# Mutating a minibinder against an RGS domain-containing protein

The target is an RGS domain-containing protein from Bilateria.

Target sequence: MMRSTAGRNLFREFLRTEYSEENLLFWLACEDLKNEQNKKLVEEKARTIYEDYISILSPKEVSLDSRVREVINRNLLDPTPHMYEDAQLQIYTLMHRDSFPRFLNSQVFKTLLESTEESTNDS

Starting binder sequence: SRAAALRALLARIIRKVRSVKDPKHLIALVVLGMREFGIGATDEEILELMSEALGMSPAEIKREYKELYREYGREGFRRLREAVVRLLAQ

Co-folded model of the target and the binder:
């Protein structure tokens, strides 16, 4: 999605202004979980993701289809690094379809492009 | 049965925290205790059991929990979880 650290930070800031930063944070947490090799840490990270982003009690709950949510619920007893992959894809697709086009048309991104064009025109 | 085990756990937690006068803290401690010791339980299951036992609607329980979480944040809730673990170890 974003190749630069500056670009990703701007996208996160944009999402914050739209009250949807939780989507990116969830996506990143799921990536981190997939790379975890320690079984105890897998359990801990998976339960943290559930409590922060999946739980109906969470103020940062992400929006998921009921079928995707059912898969997650079945895996709560014995979490795996991959238990969130379908949810992660759904949230990525939502961000790519909805949030990212709005970001590309935002003033925050246009200012970045102007900075980049200024730098390349400097002779 | 799993349902019976979760109800028994809930009753034990409620008995340990019933002296807590603030409903938000009582609700938070019960949720956190159920999460800690009711392995595999979803929050939907916990809310349903709490609604039955406490005579509160799921919506009321959710509201009280979310209001306290907004005040305390993740670190505050980590400390609340530690407190309920200590209470149940007695």
């Amino acid at each position: 999605m974003m190749r630069s650290t500056a670009g990703r930070n701007l996208f996160r800031e944009f999402l914050r202004t739209e009250y949807s930063e939780e989507n990116l944070l969830f996506w990143l947490a799921c990536e981190d979980l997939k790379n975890e090799q320690n079984k105890k840490l897998v359990e801990e990270k998976a339960r943290t993701i559930y409590e922060d982003y999946i739980s109906i009690l969470s103020p940062k709950e992400v929006s998921l289809d009921s079928r995707v949510r059912e898969v997650i619920n079945r895996n709560l007893l014995d979490p795996t690094p991959h238990m969130y992959e379908d949810a992660q894809l759904q949230i990525y697709t939502l961000m790519h379809r909805d949030s990212f086009p709005r970001f590309l048309n935002s003033q925050v991104f246009k200012t970045l492009l102007e900075s980049t064009e200024e730098s390349t025109n400097d002779s | 049965s799993r349902a019976a085990a979760l109800r028994a756990l809930l009753a034990r937690i409620i008995r340990k925290v019933r002296s807590v006068k603030d409903p938000k803290h009582l609700i938070a401690l019960v949720v956190l205790g159920m999460r800690e010791f009711g392995i595999g339980a979803t929050d939907e299951e916990i809310l349903e059991l709490m609604s039955e036992a406490l005579g509160m609607s799921p919506a009321e329980i959710k509201r009280e929990y979310k209001e306290l979480y907004r005040e305390y944040g993740r670190e505050g809730f980590r400390r609340l979880r530690e407190a309920v673990v200590r209470l149940l170890a007695q």

All structures here are modeled, and every effect on binding is predicted rather than measured.

## Step 1: V31→F/K66→R

Q: How does the starting binder, the first baseline, respond to V31→F in helix 2 and K66→R in helix 4?

A: Predicted binding is reduced, so the baseline stays. Both original side chains rest against target L57, and the variant cannot be placed reliably on the target. Phenylalanine may crowd that leucine, but neither mutation is tested alone.

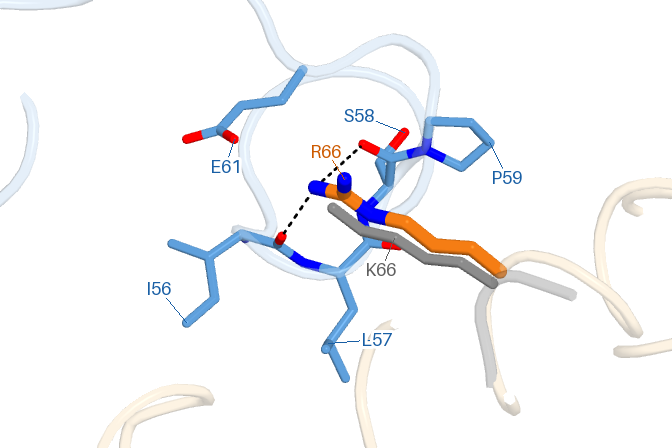
Binder K66→R near target I56, L57, S58, P59 and E61, with the old side chain gray, the new one orange and target residues blue. In every panel, a dashed line is a polar contact in that particular model; only those that persist from model to model count as bonds in the text.

## Step 2: L47→H/K66→H/R81→Y

Q: What happens with histidines at binder positions 47 and 66 and tyrosine at 81?

A: The predicted effect is strongly negative, and nothing is kept. In the baseline, L47 in helix 3 touches target I56 and L57, K66 meets target L57, and R81 in helix 5 forms a salt bridge with target E51. The new contacts are uncertain, but losing hydrophobic cover and a charge pair could explain the drop.

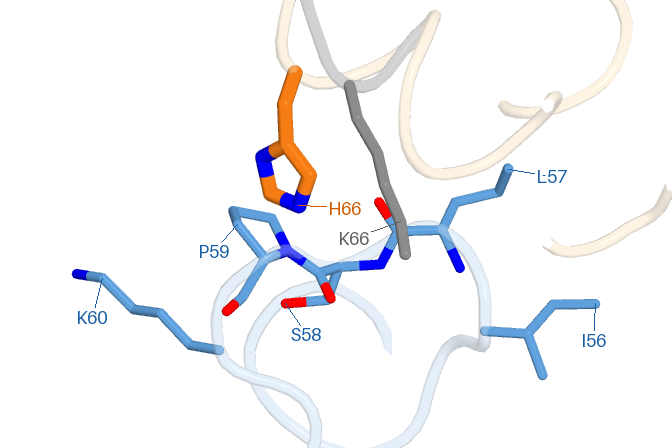
Binder K66→H, overlaid on the baseline pose, with target I56, L57, S58, P59 and K60.

## Step 3: I39→K/D43→E

Q: How does I39→K in a binder loop fare alongside D43→E in helix 3?

A: The pair comes out behind in the prediction and is dropped. Binder I39 only grazes target L77, while D43 makes a backbone hydrogen bond to target Y50 and also hydrogen-bonds to target S55. Glutamate keeps the charge but may be too long for that arrangement; no dependable model shows where it goes.

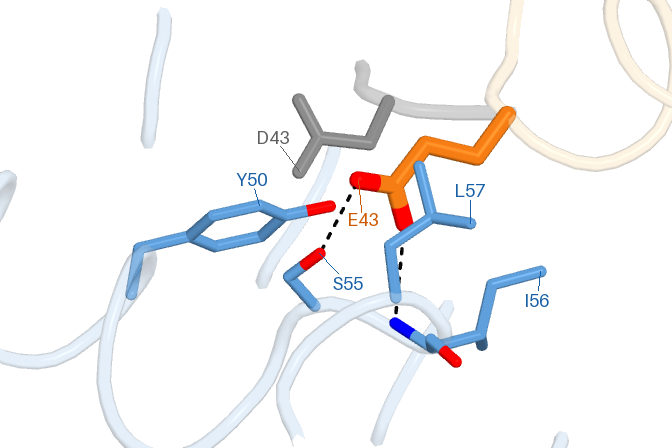
Binder D43→E beside target Y50, S55, I56 and L57.

## Step 4: L47→Q/K66→E

Q: What follows when binder L47 becomes glutamine and K66 becomes glutamate?

A: Predicted binding is greatly reduced, and the baseline stands. Both original residues lay hydrocarbon against target L57. A polar amide and a carboxylate plausibly suit that greasy side chain less well, although the variant's placement is unresolved.

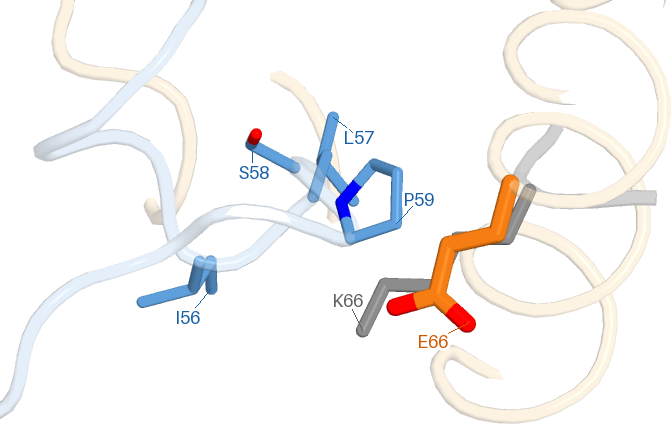
Binder K66→E with target I56, L57, S58 and P59.

## Step 5: L47→K/K66→M

Q: And if binder position 47 takes lysine while 66 takes methionine?

A: The predicted effect is negative, so neither is adopted. Methionine could in principle cover target L57, but lysine at 47 brings a charge toward the hydrophobic target pair I56 and L57. Without a trustworthy complex, that cost remains an inference.

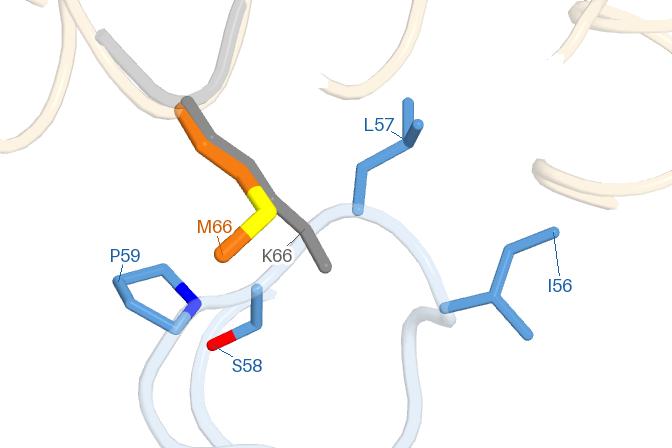
Binder K66→M with target I56, L57, S58 and P59.

## Step 6: D43→F/Y65→M

Q: What do D43→F in binder helix 3 and Y65→M in helix 4 do together?

A: They reduce predicted binding and are set aside. Binder D43 hydrogen-bonds to target S55, which a phenylalanine side chain cannot do, and Y65 holds a ring against target L57, which methionine lacks. Either loss could matter, and the new contacts are unknown.

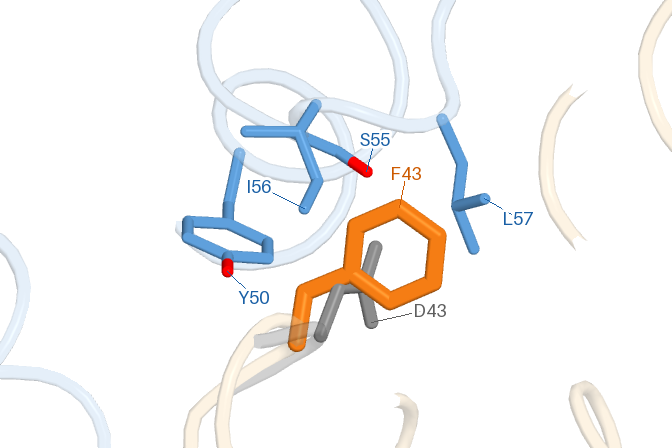
Binder D43→F, superimposed on the baseline pose, with target Y50, S55, I56 and L57.

## Step 7: E44→W/Y65→W/Y69→I

Q: How does the binder fare with tryptophans at 44 and 65 and isoleucine at 69?

A: It comes out far behind in the prediction, leaving the baseline in place. Binder E44, Y65 and Y69 lie against target I56, L57 and P59, respectively. No clear binding arrangement emerges for the variant, perhaps because tryptophan is too bulky or isoleucine covers the proline poorly.

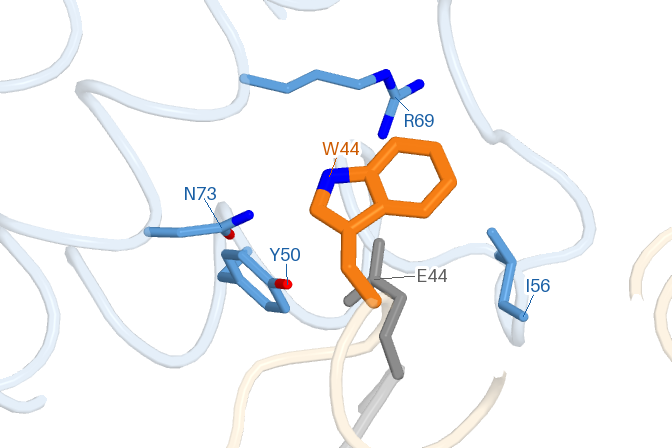
Binder E44→W among target Y50, I56, R69 and N73.

## Step 8: R35→Y/T42→Q/R74→D

Q: What is the effect of R35→Y in binder helix 2, T42→Q in a loop and R74→D in helix 5?

A: Predicted binding is sharply reduced, and all three are discarded. Binder R35 touches target E51 and hydrogen-bonds to target S55, T42 meets target N73 and L76, and R74 pairs with target D52. The variant's geometry is uncertain, but aspartate at 74 could turn attraction into repulsion.

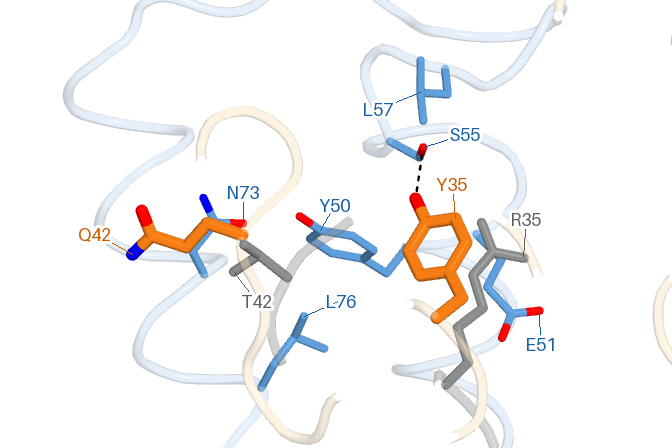
Binder R35→Y/T42→Q with target Y50, E51, S55, L57, N73 and L76.

## Step 9: K66→R/R74→Y

Q: What happens when binder K66→R is paired with R74→Y?

A: Predicted binding is essentially unchanged, and the baseline is retained. Where K66 touches target L57, R66 also reaches target S58 and P59, hydrogen-bonds to the backbone of target I56, L57 and S58, and forms a salt bridge with target E61. Binder Y74 gives up the salt bridge with target D52 and leans on target T48 and E51.

Elsewhere, binder Y69 gains a hydrogen bond to target D52 and binder R70 meets target P59, while R35 stops packing against target E51 and D43 loses its backbone bond to target Y50. Gains and losses appear to cancel. Since R66 can be accommodated, V31→F becomes the likelier culprit in step 1.

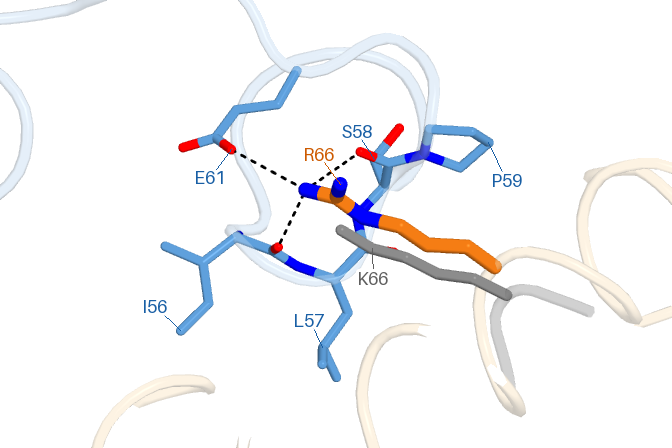
Binder K66→R alongside target I56, L57, S58, P59 and E61.

## Step 10: V31→I/R35→H/I39→N

Q: How do V31→I and R35→H in binder helix 2 combine with I39→N in the following loop?

A: Their predicted effect is strongly negative, and none is kept. Binder V31 touches target L57, R35 reaches target E51 and S55, and I39 brushes target L77. Histidine is shorter than arginine and mostly neutral, so it may fail to replace it, though no reliable structure confirms this.

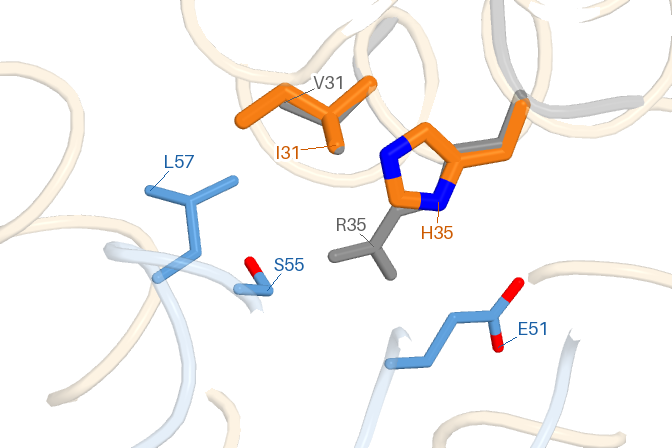
Binder V31→I/R35→H, overlaid on the baseline pose, with target E51, S55 and L57.

## Step 11: D43→P/E44→L/L47→V

Q: What if binder helix 3 takes proline at 43, leucine at 44 and valine at 47?

A: The variant falls behind in the prediction and is dropped. The original residues cover target Y50, I56 and L57, with D43 hydrogen-bonding to target Y50 and S55. The new contacts are unresolved, but proline has neither a backbone NH nor a carboxylate and would probably disrupt those bonds.

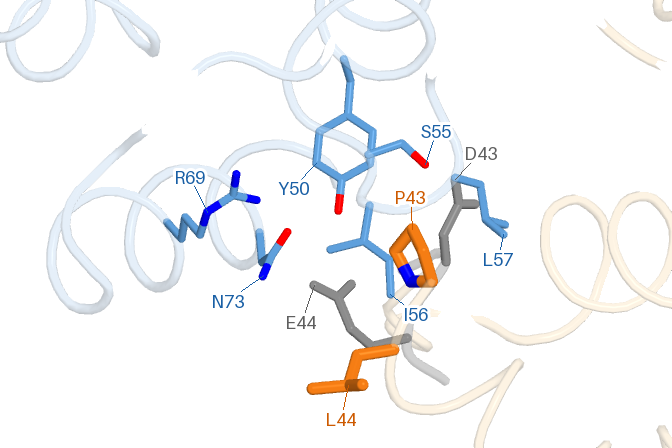
Binder D43→P/E44→L with target Y50, S55, I56, L57, R69 and N73.

## Step 12: E64→L/Y65→F

Q: What do the neighboring mutations E64→L and Y65→F do in binder helix 4?

A: Predicted binding is improved, and this becomes the baseline. Binder F65 rests on target L57 as tyrosine did, and position 64 has no lasting target contact before or after. The contacts do not explain the gain, though they suggest the tyrosine hydroxyl is dispensable.

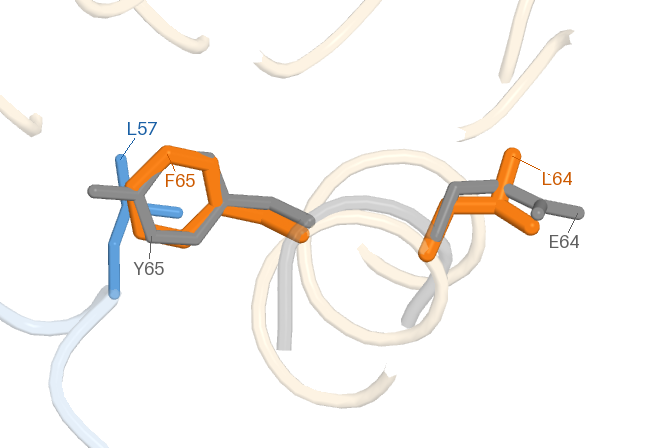
Binder E64→L/Y65→F with target L57.

## Step 13: E36→L/E44→M/R81→Q

Q: How does the binder respond when E36→L, E44→M and R81→Q each remove a charge?

A: Predicted binding is greatly reduced, so the step 12 baseline holds. There, binder E36 makes no steady target contact, but E44 touches target I56, hydrogen-bonds to target Y50 and pairs with target R69, while R81 pairs with target E51. The variant cannot be positioned with confidence; losing those salt bridges is a plausible cause.

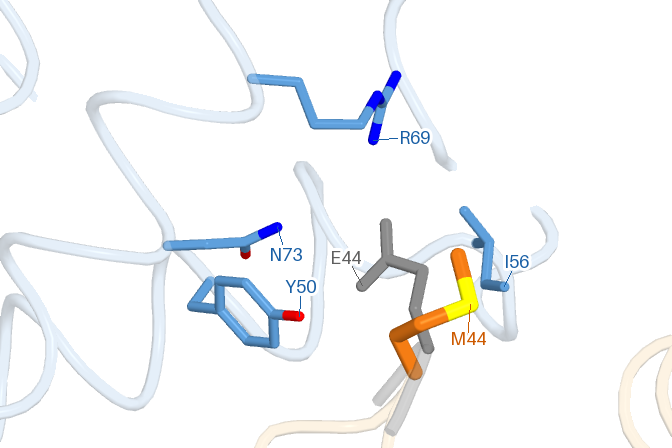
Binder E44→M among target Y50, I56, R69 and N73.

## Step 14: L32→Q/R78→E

Q: What comes of L32→Q in binder helix 2 with the charge reversal R78→E in helix 5?

A: The predicted effect is positive, and both join the baseline. Neither original residue engages the target steadily, nor does Q32. Binder E78, however, forms a salt bridge with target R47 while lying near the like-charged target E51. The attraction may outweigh the repulsion, but a contribution from Q32 cannot be excluded.

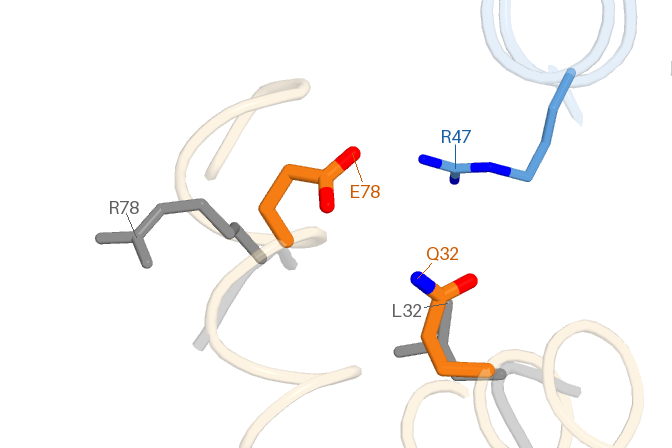
Binder L32→Q/R78→E with target R47.

## Step 15: I39→L/F65→H/R74→N

Q: Where does a binder with leucine at 39, histidine at 65 and asparagine at 74 land?

A: It lands far behind in the prediction and is not carried forward. In the baseline, I39 skims target L77, F65 touches target L57, and R74 lies against target T48 and forms salt bridges with target E51 and D52. Short, neutral asparagine cannot supply that charge pairing, which may explain the drop, although the variant's contacts are uncertain.

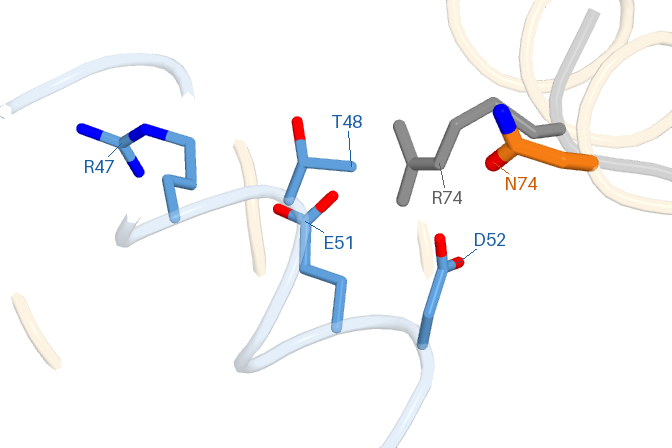
Binder R74→N near target R47, T48, E51 and D52.

## Step 16: L47→V/K62→I/F65→H

Q: What if binder F65→H comes instead with L47→V in helix 3 and K62→I in helix 4?

A: This combination comes out ahead in the prediction and becomes the baseline. Binder V47 sits against target L57, which L47 only brushes in the preceding baseline. I62 keeps lysine's contacts with target I56 and L57 without the charge. H65 still touches target L57 and adds a hydrogen bond to its backbone, and binder I39 now settles against target L77.

A closer fit around target L57 is a reasonable explanation, though no single mutation can take the credit. L47→V and F65→H also occur in steps 11 and 15, so a losing combination does not rule out each of its members.

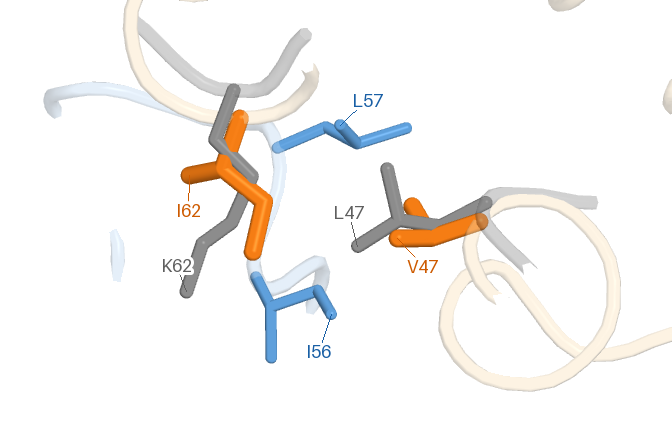
Binder L47→V/K62→I with target I56 and L57.

## Step 17: Y69→S/R81→L

Q: How do Y69→S in binder helix 4 and R81→L in helix 5 compare with the baseline?

A: Predicted binding is much reduced, and neither is kept. Binder S69 still touches target P59 but lacks tyrosine's hydrogen bond to target D52. L81 loses the salt bridge with target E51 and makes no steady contact in its place. Binder V47 gains contact with target I56, while R74 loses contact with target T48. Weaker engagement of the target's acidic pair probably accounts for much of the loss.

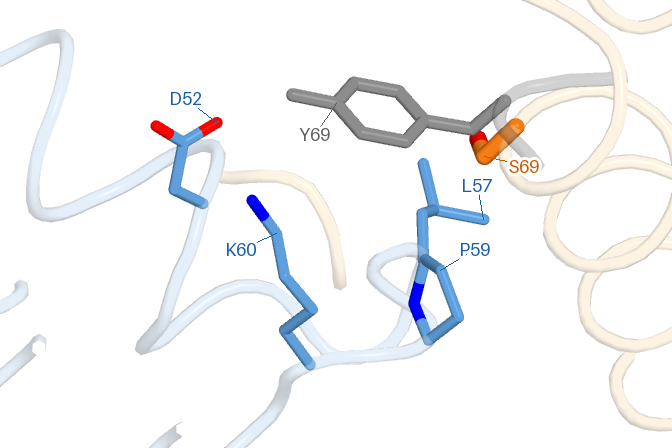
Binder Y69→S with target D52, L57, P59 and K60.

## The resulting design: L32→Q/L47→V/K62→I/E64→L/Y65→H/R78→E

The best design is that of step 16, which builds on steps 12 and 14. Its predicted binding is greatly improved over the start, and its interface is modeled with confidence.

Final binder sequence: SRAAALRALLARIIRKVRSVKDPKHLIALVVQGMREFGIGATDEEIVELMSEALGMSPAEIIRLHKELYREYGREGFERLREAVVRLLAQ

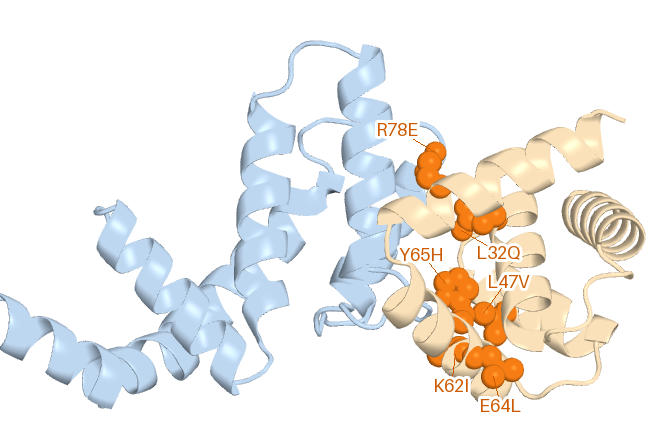
The final complex, with the target pale blue, the binder pale orange and side chains that differ from the start as orange spheres.

## What this target wants from a binder

The predictions favor a snug, largely nonpolar enclosure for target L57, built from binder V31, V47, I62, H65 and the long side chain of K66. At 65, phenylalanine is accommodated and histidine adds a bond to the target backbone; at 66, arginine can be tolerated. Binder K66, Y69 and R70 extend the cover to target P59, while I39 and T42 meet target L77 and N73.

Around this center, they favor matched polar groups. Binder D43 hydrogen-bonds to target Y50 and S55, R35 also bonds to target S55, and acidic E44 pairs with target R69. Target E51 and D52 are best served by long, positive side chains at binder 74 and 81 and a hydrogen-bonding tyrosine at 69. The salt bridge from binder E78 is not among the final contacts, so its role is less certain.

The predictions argue against oversized rings around target L57, polar or charged residues at binder 47, replacing binder R35, D43 or E44, and removing the positive charge at 81. At 74, aspartate and asparagine appear only in large predicted losses, whereas tyrosine breaks even alongside R66. Because every step combines mutations, these preferences are inferred from combinations.